# A Helix, a Strand and a Loop: Designing Against an Sce7726 Family Protein

## The tryptophan patch on the target

Look first at a tryptophan on one of the target's strands. Its broad, flat ring shares a patch with several valines and a leucine, and acidic side chains sit nearby. What should a small protein place against such a surface? The target is an Sce7726 family protein, and the binder is a minibinder of 77 residues.

Target sequence: MLHEVGLKCGLVRVDVATIGSGCLHAWEVKADADTLRRLLVQELSYSAVFDRCTLVAGERHLERGRALVPSWWGVVLARAEGGGVVLEEVRPARDNPSPSPSPGATARLLWRPEMLALLESAGAARGVRSASKWRLLPRLLEVLPPAELRARVRQVVSPRRDAPRAAVPAQRQR

Starting binder sequence: MNKIKKYLKLALDMKKKGLSPNLIIDLDLENKKQEDIEVTILLDTKGKSEKEVKKLEKIYRKIIKKYGFKPRIIRVN

The predicted pose of the binder on its target:
Amino acid sequence: MLHEVGLKCGLVRVDVATIGSGCLHAWEVKADADTLRRLLVQELSYSAVFDRCTLVAGERHLERGRALVPSWWGVVLARAEGGGVVLEEVRPARDNPSPSPSPGATARLLWRPEMLALLESAGAARGVRSASKWRLLPRLLEVLPPAELRARVRQVVSPRRDAPRAAVPAQRQR
Amino acid sequence: MNKIKKYLKLALDMKKKGLSPNLIIDLDLENKKQEDIEVTILLDTKGKSEKEVKKLEKIYRKIIKKYGFKPRIIRVN
Repeated sequence: MLHEVGLKCGLVRVDVATIGSGCLHAWEVKADADTLRRLLVQELSYSAVFDRCTLVAGERHLERGRALVPSWWGVVLARAEGGGVVLEEVRPARDNPSPSPSPGATARLLWRPEMLALLESAGAARGVRSASKWRLLPRLLEVLPPAELRARVRQVVSPRRDAPRAAVPAQRQR
Repeated sequence: MNKIKKYLKLALDMKKKGLSPNLIIDLDLENKKQEDIEVTILLDTKGKSEKEVKKLEKIYRKIIKKYGFKPRIIRVN
């Protein structure tokens, strides 16, 4: 169960994701040595899930990279300087203008316990409490309107800790 | 935000070194001190010996600490 959650569902696989109050922000990093071959596919995937997206591009990729992403994506130039990297905002990210066209992609950010909790709160967990997330996800999509599901996902993941709780090293911490 | 800039620089440095991690950063950057922010690596162990896995863990811990973050490595298969 933990392997299934950590490998296939529960996380959109992005280079960087930040989650603030009510905003899921994906950051795609294309260093000079990277190719842009996958950028269009990555753009479609991130735009379906995140509230804001930003391309972080090395100098070789700035012009072509910014042309491949929608205008609402932010763009940051990563420039080599003095043995380090300087980051320069070329344009800020704006809010995703589209409603989520894939509620399933958004819901895949949830871990299994979170999916189950949403189903419980909607009175729709009967018969699936012991089921894998692959059975929970379709039920969740059937019982929650797409806009509500997106809002609940943002609400659930905003205070989120990474990985299942048993694998988190002692949340001693705060 | 200085913390996100450091995280992006970490990601760039990993890519420069030929590392391709699945990165997970702590979700509440605004309310945590730099040293309390965890960068999580999902380390795929399929097809690797224990020696190779331990070597990769050392590399990831070192580079994450270099940028002032707390490393967390989860082995997956």

The tryptophan is W27. Around it lie V16, V29, V56, V85 and L87, all greasy, while D15 and D34 bring negative charge and R13 and R160 positive charge.

Every structure and every outcome below is a computed prediction, not a laboratory result, and whether any of these designs binds is unknown. Each trial alters the best design so far, which we call the parent. Most trials join several changes, so their effects cannot be cleanly separated.

## First helix, first strand, third strand

The first parent is the starting design, and the model finds no settled way to dock it. Its old contacts are therefore unknown in the first few trials.

What happens if a helix lysine turns acidic while a strand residue gains a ring? The changes are K15E/I24F, on the first helix and first strand. The pair comes out behind in the prediction, and the parent stays. There is still no settled docking to read. Since the site holds D15 and D34, a negative charge at position 15 may be unwelcome.

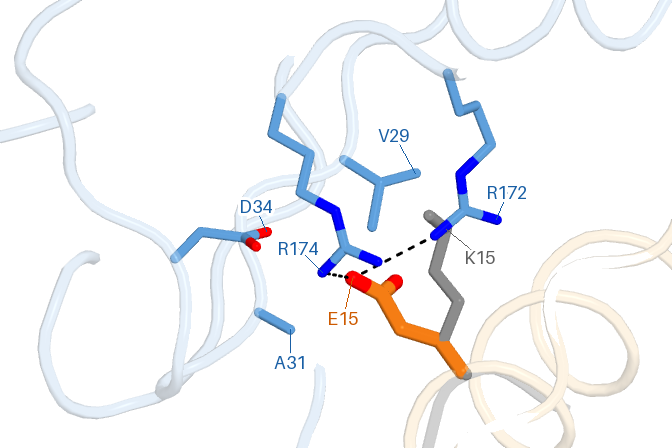
K15E, with the old side chain gray, the new one orange and the target's V29, A31, D34, R172 and R174 blue; the old binder is laid onto the new pose. These views use one predicted model apiece and draw its polar contacts as dashes; a bond that most other predictions lack is treated as absent in the text.

Does trimming two greasy residues matter? I4V/L27V shortens one side chain on the first helix and one in the loop after the first strand. The prediction puts it level with the parent, which is kept. Again no reliable contacts appear, so the structure offers no explanation.

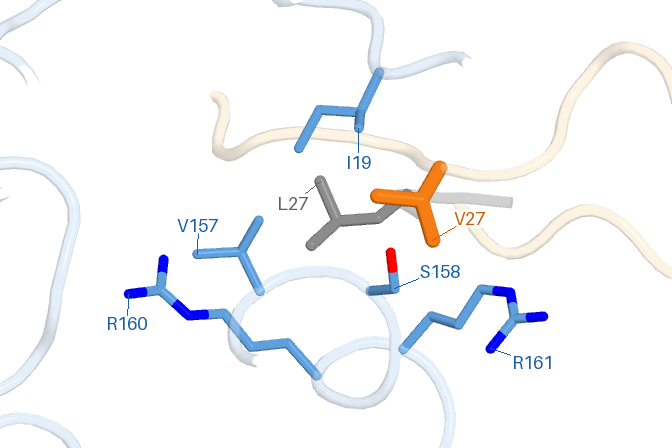
L27V, drawn with the target's I19, V157, S158, R160 and R161.

Now stay on the helix: can L8 become a ring while K15 loses its charge? L8F/K15N comes out behind, so the parent stands. The docking remains unsettled. Asparagine cannot offer the acids the positive charge that lysine could, which may be part of the cost, but F8 shares the blame.

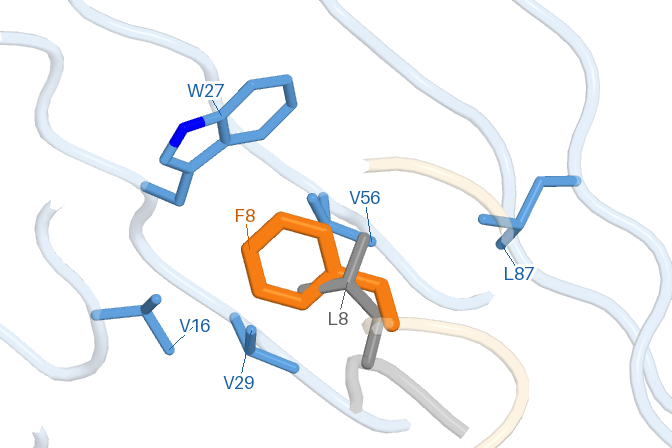
L8F, drawn with the target's V16, W27, V29, V56 and L87.

What about a polar swap on the helix and a reshaped side chain on the strand? A11T/I25L finishes level in the prediction, and the parent is unchanged. This time some contacts show: T11 rests against the target's V29, and L25 lightly grazes A17 and T18. Contacts this modest may simply be too few to matter.

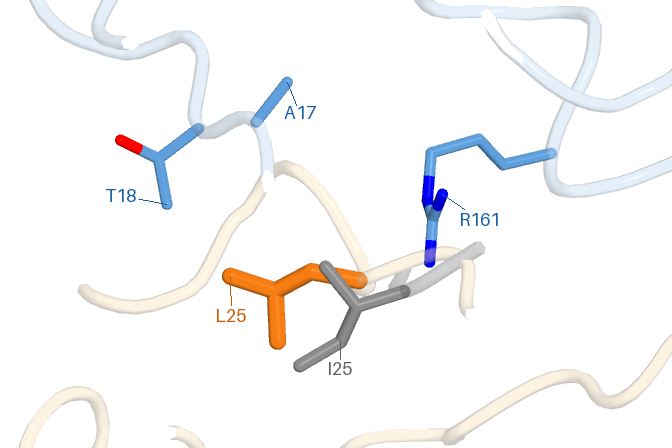
I25L, drawn with the target's A17, T18 and R161.

And the third strand, near the binder's far end? R72I/I74V removes a positive charge and trims a greasy side chain. It, too, comes out level with the parent, which carries on. Neither new residue has a contact we can trust, so the reason stays open.

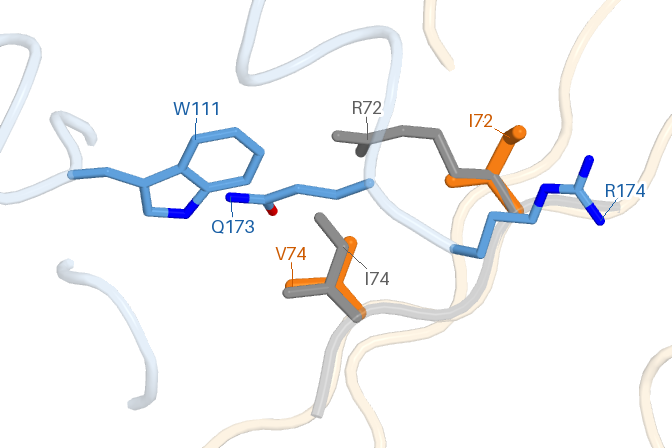
R72I/I74V, drawn with the target's W111, Q173 and R174; the old binder is laid onto the new pose.

## The loop residue near S21 and the strand beside D15

Can one extra carbon in a loop make a difference? D28E lengthens an acidic side chain just after the first strand, and L43G strips the side chain from a residue on the second strand. Together they come out far ahead in the prediction and become the new parent. The side chain of E28 now hydrogen-bonds to the backbone of the target's S21, while G43 has no steady contact. Glutamate's extra length may help it reach, though L43G could also contribute.

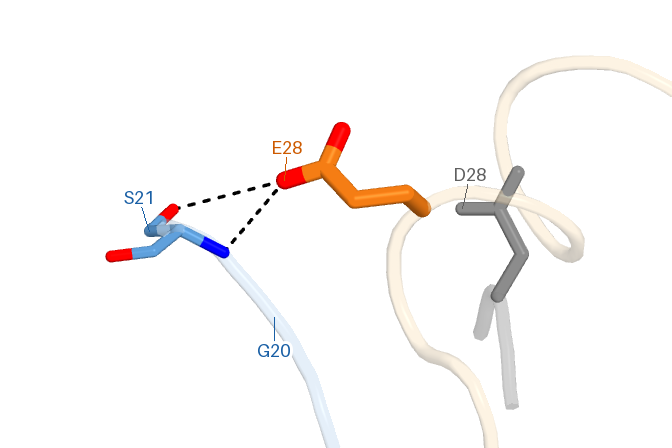
D28E, drawn with the target's G20 and S21.

The docking can now be read. L23, on the first strand, pairs backbone to backbone with D15 and A17 and rests against V16. K70, on the third strand, has no steady contact. Would a bigger side chain at 23 grip harder? L23W/K70P falls far behind, and the parent stays. The pose shifts: W23 only skims V14, N22 loses its backbone bond with D15, and I25 loses T18. Tryptophan's bulk probably does not fit here, though P70 may also do harm.

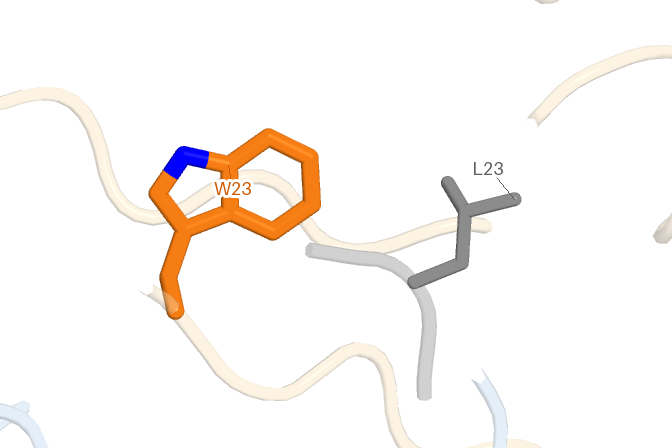
L23W, with the old binder laid onto the new pose; no target residue is close enough to be drawn.

## The helix face over W27

Back to the tryptophan. In the parent, I4 lies against W27, L8 touches W27, V56 and L87, and I41 on the second strand has no steady contact. Are a flexible side chain, a ring and a new charge an improvement? I4M/L8Y/I41D lands level with the parent, which remains. M4 keeps W27. Y8 gives up W27 but meets V29, V56, A78, V85 and L87, and D41 forms a salt bridge with R13. As the pose shifts, K5 and K9 trade L87 for V85, L12 loses V29, and N22 gains a backbone bond with V14. Gains and losses may roughly cancel.

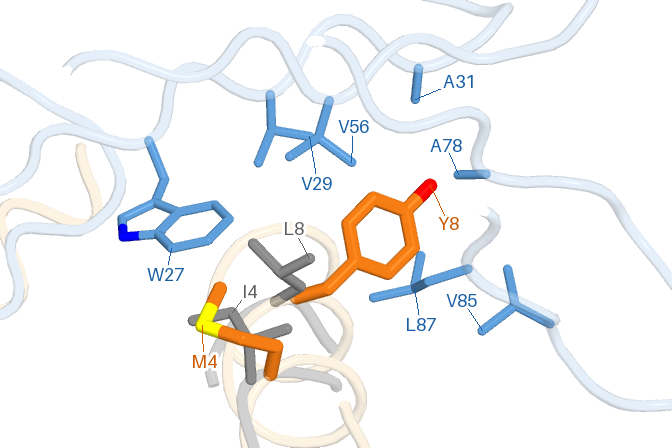
I4M/L8Y, drawn with the target's W27, V29, A31, V56, A78, V85 and L87; the old binder is laid onto the new pose.

Could threonine do better than greasy residues at two contact positions? The changes are I4T/L27T. I4 still lies against W27, while L27 touches T18 and pairs through its backbone with I19. The result comes out ahead, and this design is the new parent. T4 keeps W27, and T27 keeps both of its contacts while its side chain adds a hydrogen bond to the backbone of I19. That hydroxyl group, which leucine lacks, is a likely help; what T4 adds is unclear.

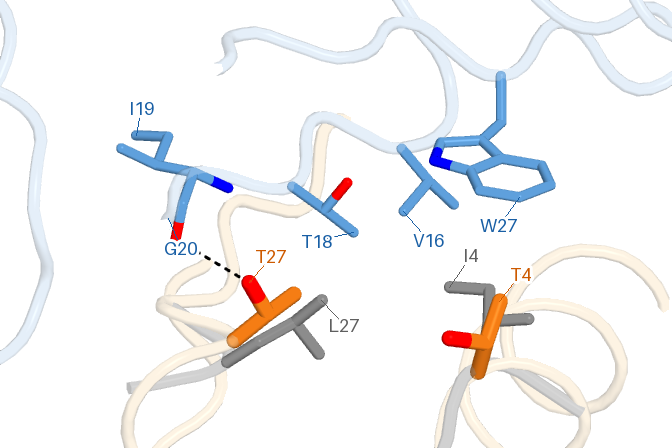
I4T/L27T, drawn with the target's V16, T18, I19, G20 and W27.

## Along the first strand, and out to the others

I25 pairs through its backbone with A17 and I19, and its side chain rests on T18. Is a slightly smaller side chain enough? I25V is joined by D36E, in a loop without steady contact. The pair comes out behind, and the parent stays. V25 keeps both backbone partners but loses T18, even as D26 gains a contact with S158. The lost carbon probably explains the lost touch, while E36 still meets nothing.

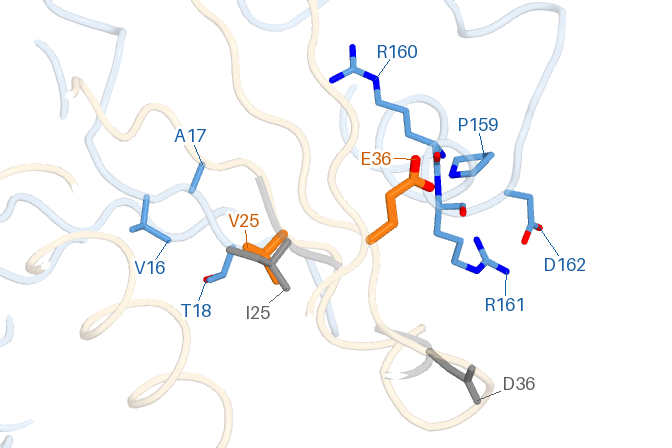
I25V/D36E, drawn with the target's V16, A17, T18, P159, R160, R161 and D162.

Can residues that touch nothing be put to work? E38D and I74L alter the second and third strands, where neither old residue has a steady contact. The prediction places the design behind its parent, which is retained. Yet D38 now meets R161 and L74 meets W111. The contacts do not explain this loss; they show only that new touches need not bring a gain.

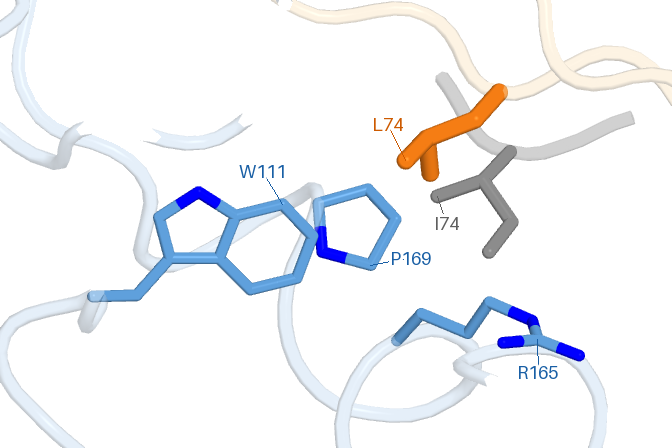
I74L, drawn with the target's W111, R165 and P169.

If valine is smaller than I25, what about something larger? I25F comes with T40I, on the second strand and away from steady contact. I25 again starts from T18 and its backbone bonds to A17 and I19. This combination also comes out behind, leaving the parent in place. F25 holds the backbone bonds but swaps T18 for V16. The larger ring probably sits less well at this spot, although T40I may matter too.

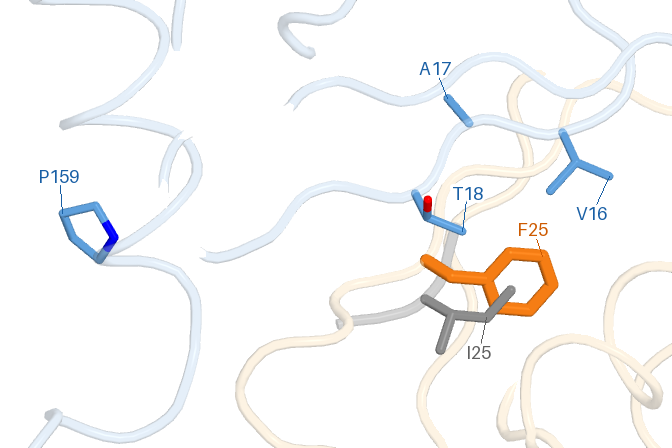
I25F, drawn with the target's V16, A17, T18 and P159.

## Loops beside D15 and S21

Does E28 need its charge? P21Q/E28Q/I74V tests two loop positions and one on the third strand. P21 rests against D15, E28 touches G20 and bonds through its side chain to the backbone of S21, and I74 has no steady contact. The outcome is far behind, and the parent holds. Q21 now meets V5 instead of D15, and Q28 only brushes T18, I19 and R160. Glutamine is close to glutamate in size but uncharged, so the missing charge may matter, with P21Q as a second suspect.

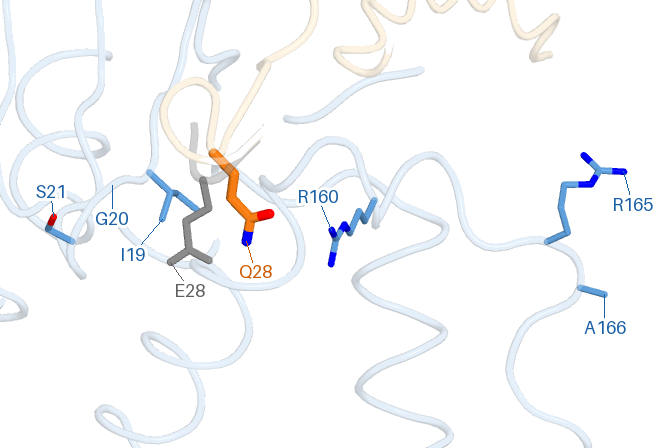
E28Q, drawn with the target's I19, G20, S21, R160, R165 and A166.

And if the side chain at 28 is both short and neutral? E28S is paired with D26P, at a strand residue that touches P159. E28 again begins with G20 and S21. The trial ends far behind, with no change of parent. S28 bonds to D162 instead, P26 meets R161, and T27 trades T18 for G20. L8 gains V16 and I24 gains G6, without rescuing the prediction. Serine is probably too short to replace glutamate's reach, but D26P clouds the verdict.

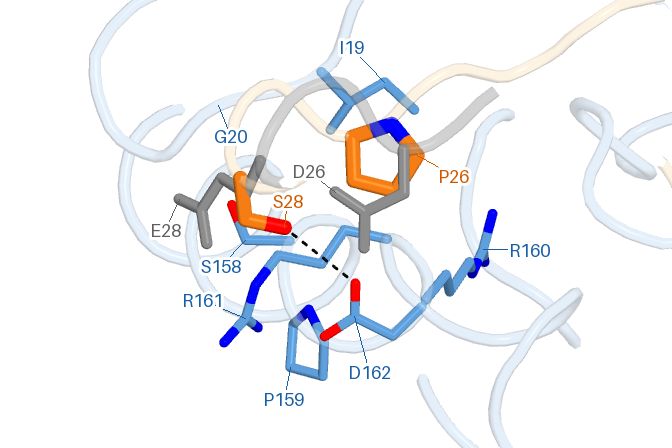
D26P/E28S, drawn with the target's I19, G20, S158, P159, R160, R161 and D162.

What of E38D with a different partner? It now joins V76A on the third strand; neither old residue has a steady contact. The design comes out behind, and the parent is kept. D38 still touches nothing, A76 just grazes W111, and L42 gains a backbone hydrogen bond to R13 and rests against it. Nothing in these contacts accounts for the loss.

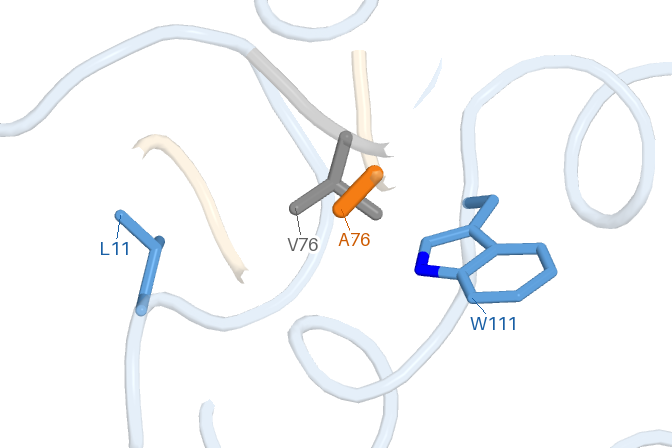
V76A, drawn with the target's L11 and W111.

Can a loop that never steadily touches the target still matter? L29Q/N31G/K33P alters three such positions. The prediction comes out ahead, and this design becomes the parent. None of the three gains a steady contact. Elsewhere, L8 picks up V16 and E28 loses G20. Glycine is flexible and proline stiff, so the loop's own shape may be what improves, but the contacts cannot confirm it.

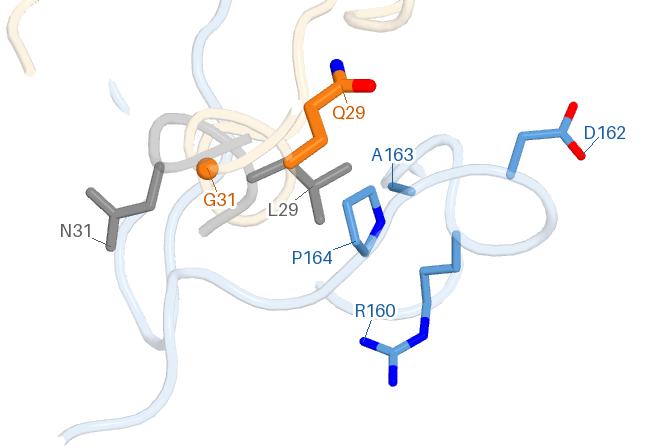
L29Q/N31G, drawn with the target's R160, D162, A163 and P164.

## L8 among the valines

L8 now touches V16, W27, V56 and L87. Would isoleucine, equally greasy and with the same number of atoms, serve as well? L8I travels with E28D, at a residue lightly touching I19, G20 and S21, and with E38G, which starts without steady contact. The trio lands far behind, and the parent remains. I8 loses V16, D28 loses its light touches, and G38 meets nothing, though N22 regains its backbone bond with D15. Isoleucine's different shape may explain the loss of V16, but not necessarily the whole drop.

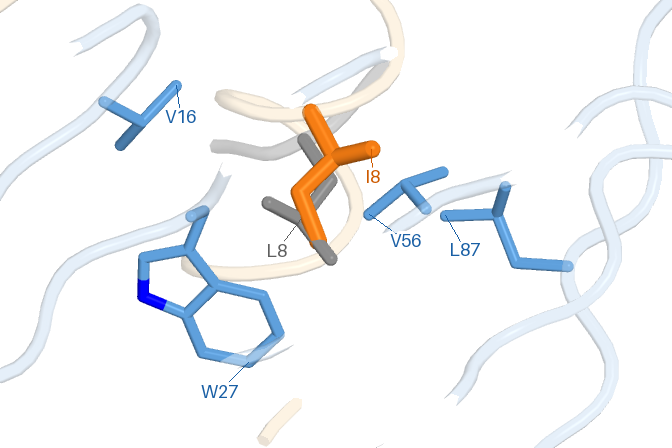
L8I, drawn with the target's V16, W27, V56 and L87.

Does a ring at this position find more to hold? L8F is joined by I24V, on the first strand, where I24 skims A17 and I19. The prediction puts the pair far behind, and the parent is not replaced. F8 also loses V16 while keeping W27, V56 and L87. V24 rests on I19, R72 touches R160 and bonds through its side chain to its backbone, and K9 loses L87. Phenylalanine's extra size is a plausible problem, with I24V a possible contributor.

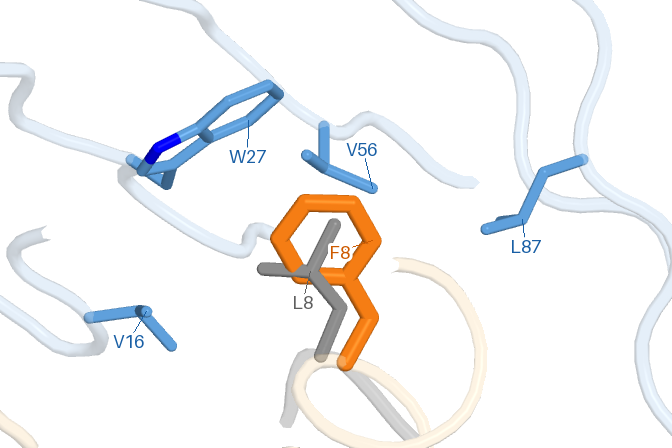
L8F, drawn with the target's V16, W27, V56 and L87.

## The best design as a whole

The best design overall is the one carrying D28E/L43G, I4T/L27T and L29Q/N31G/K33P. It comes out far ahead of the starting design in the prediction, with a confidently modelled interface.

Final binder sequence: MNKTKKYLKLALDMKKKGLSPNLIIDTEQEGKPQEDIEVTILGDTKGKSEKEVKKLEKIYRKIIKKYGFKPRIIRVN

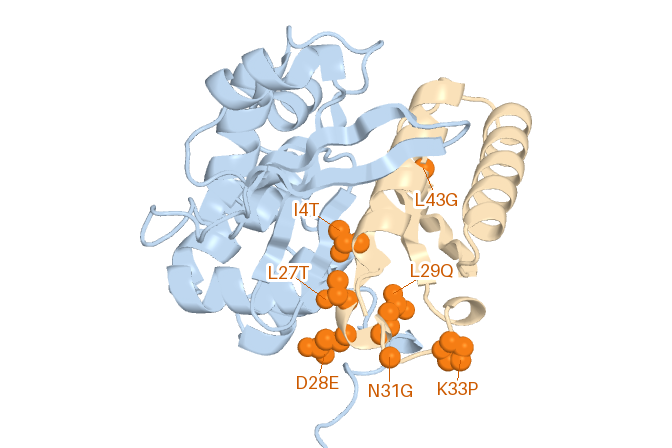
The whole final complex, with the target pale blue, the binder pale orange and the side chains that differ from the start as orange spheres.

## What this target wants from a binder

Which positions carry the modelled interface? On the first helix, T4 and L8 meet W27, L12 meets V29 and A78, and K5 and K9 reach L87. The predictions favor leucine at 8: isoleucine and phenylalanine both lose V16 in far weaker designs, though each had company. Tyrosine came out level, but in an earlier parent. Position 4 looks more tolerant, since isoleucine, methionine and threonine all keep W27.

At 15, the predictions favor a positive charge. K15 forms salt bridges with D15 and D34, and both trials that removed its charge came out behind, though each carried a second change and had no settled docking.

Along the first strand, the predictions favor a backbone left free to pair with D15, A17 and I19, with medium-sized greasy side chains at 23 and 25. Tryptophan at 23, and valine or phenylalanine at 25, all fared worse in mixed trials. Threonine suits 27, where it adds a hydrogen bond to I19.

In the loops, keep P21 beside D15 and glutamate at 28. Aspartate, glutamine and serine at 28 all accompany large predicted losses, never alone, yet E28's own contacts are slight in the best design, so its role remains uncertain. Q29, G31 and P33 are favored together without touching the target.

What should be avoided? Bulk forced into the strand, lost charge at 15, and the belief that every new contact helps: reaching W111 or R13 brought no predicted gain. Even E38, which touches nothing, is best left alone, since every trial that changed it came out behind.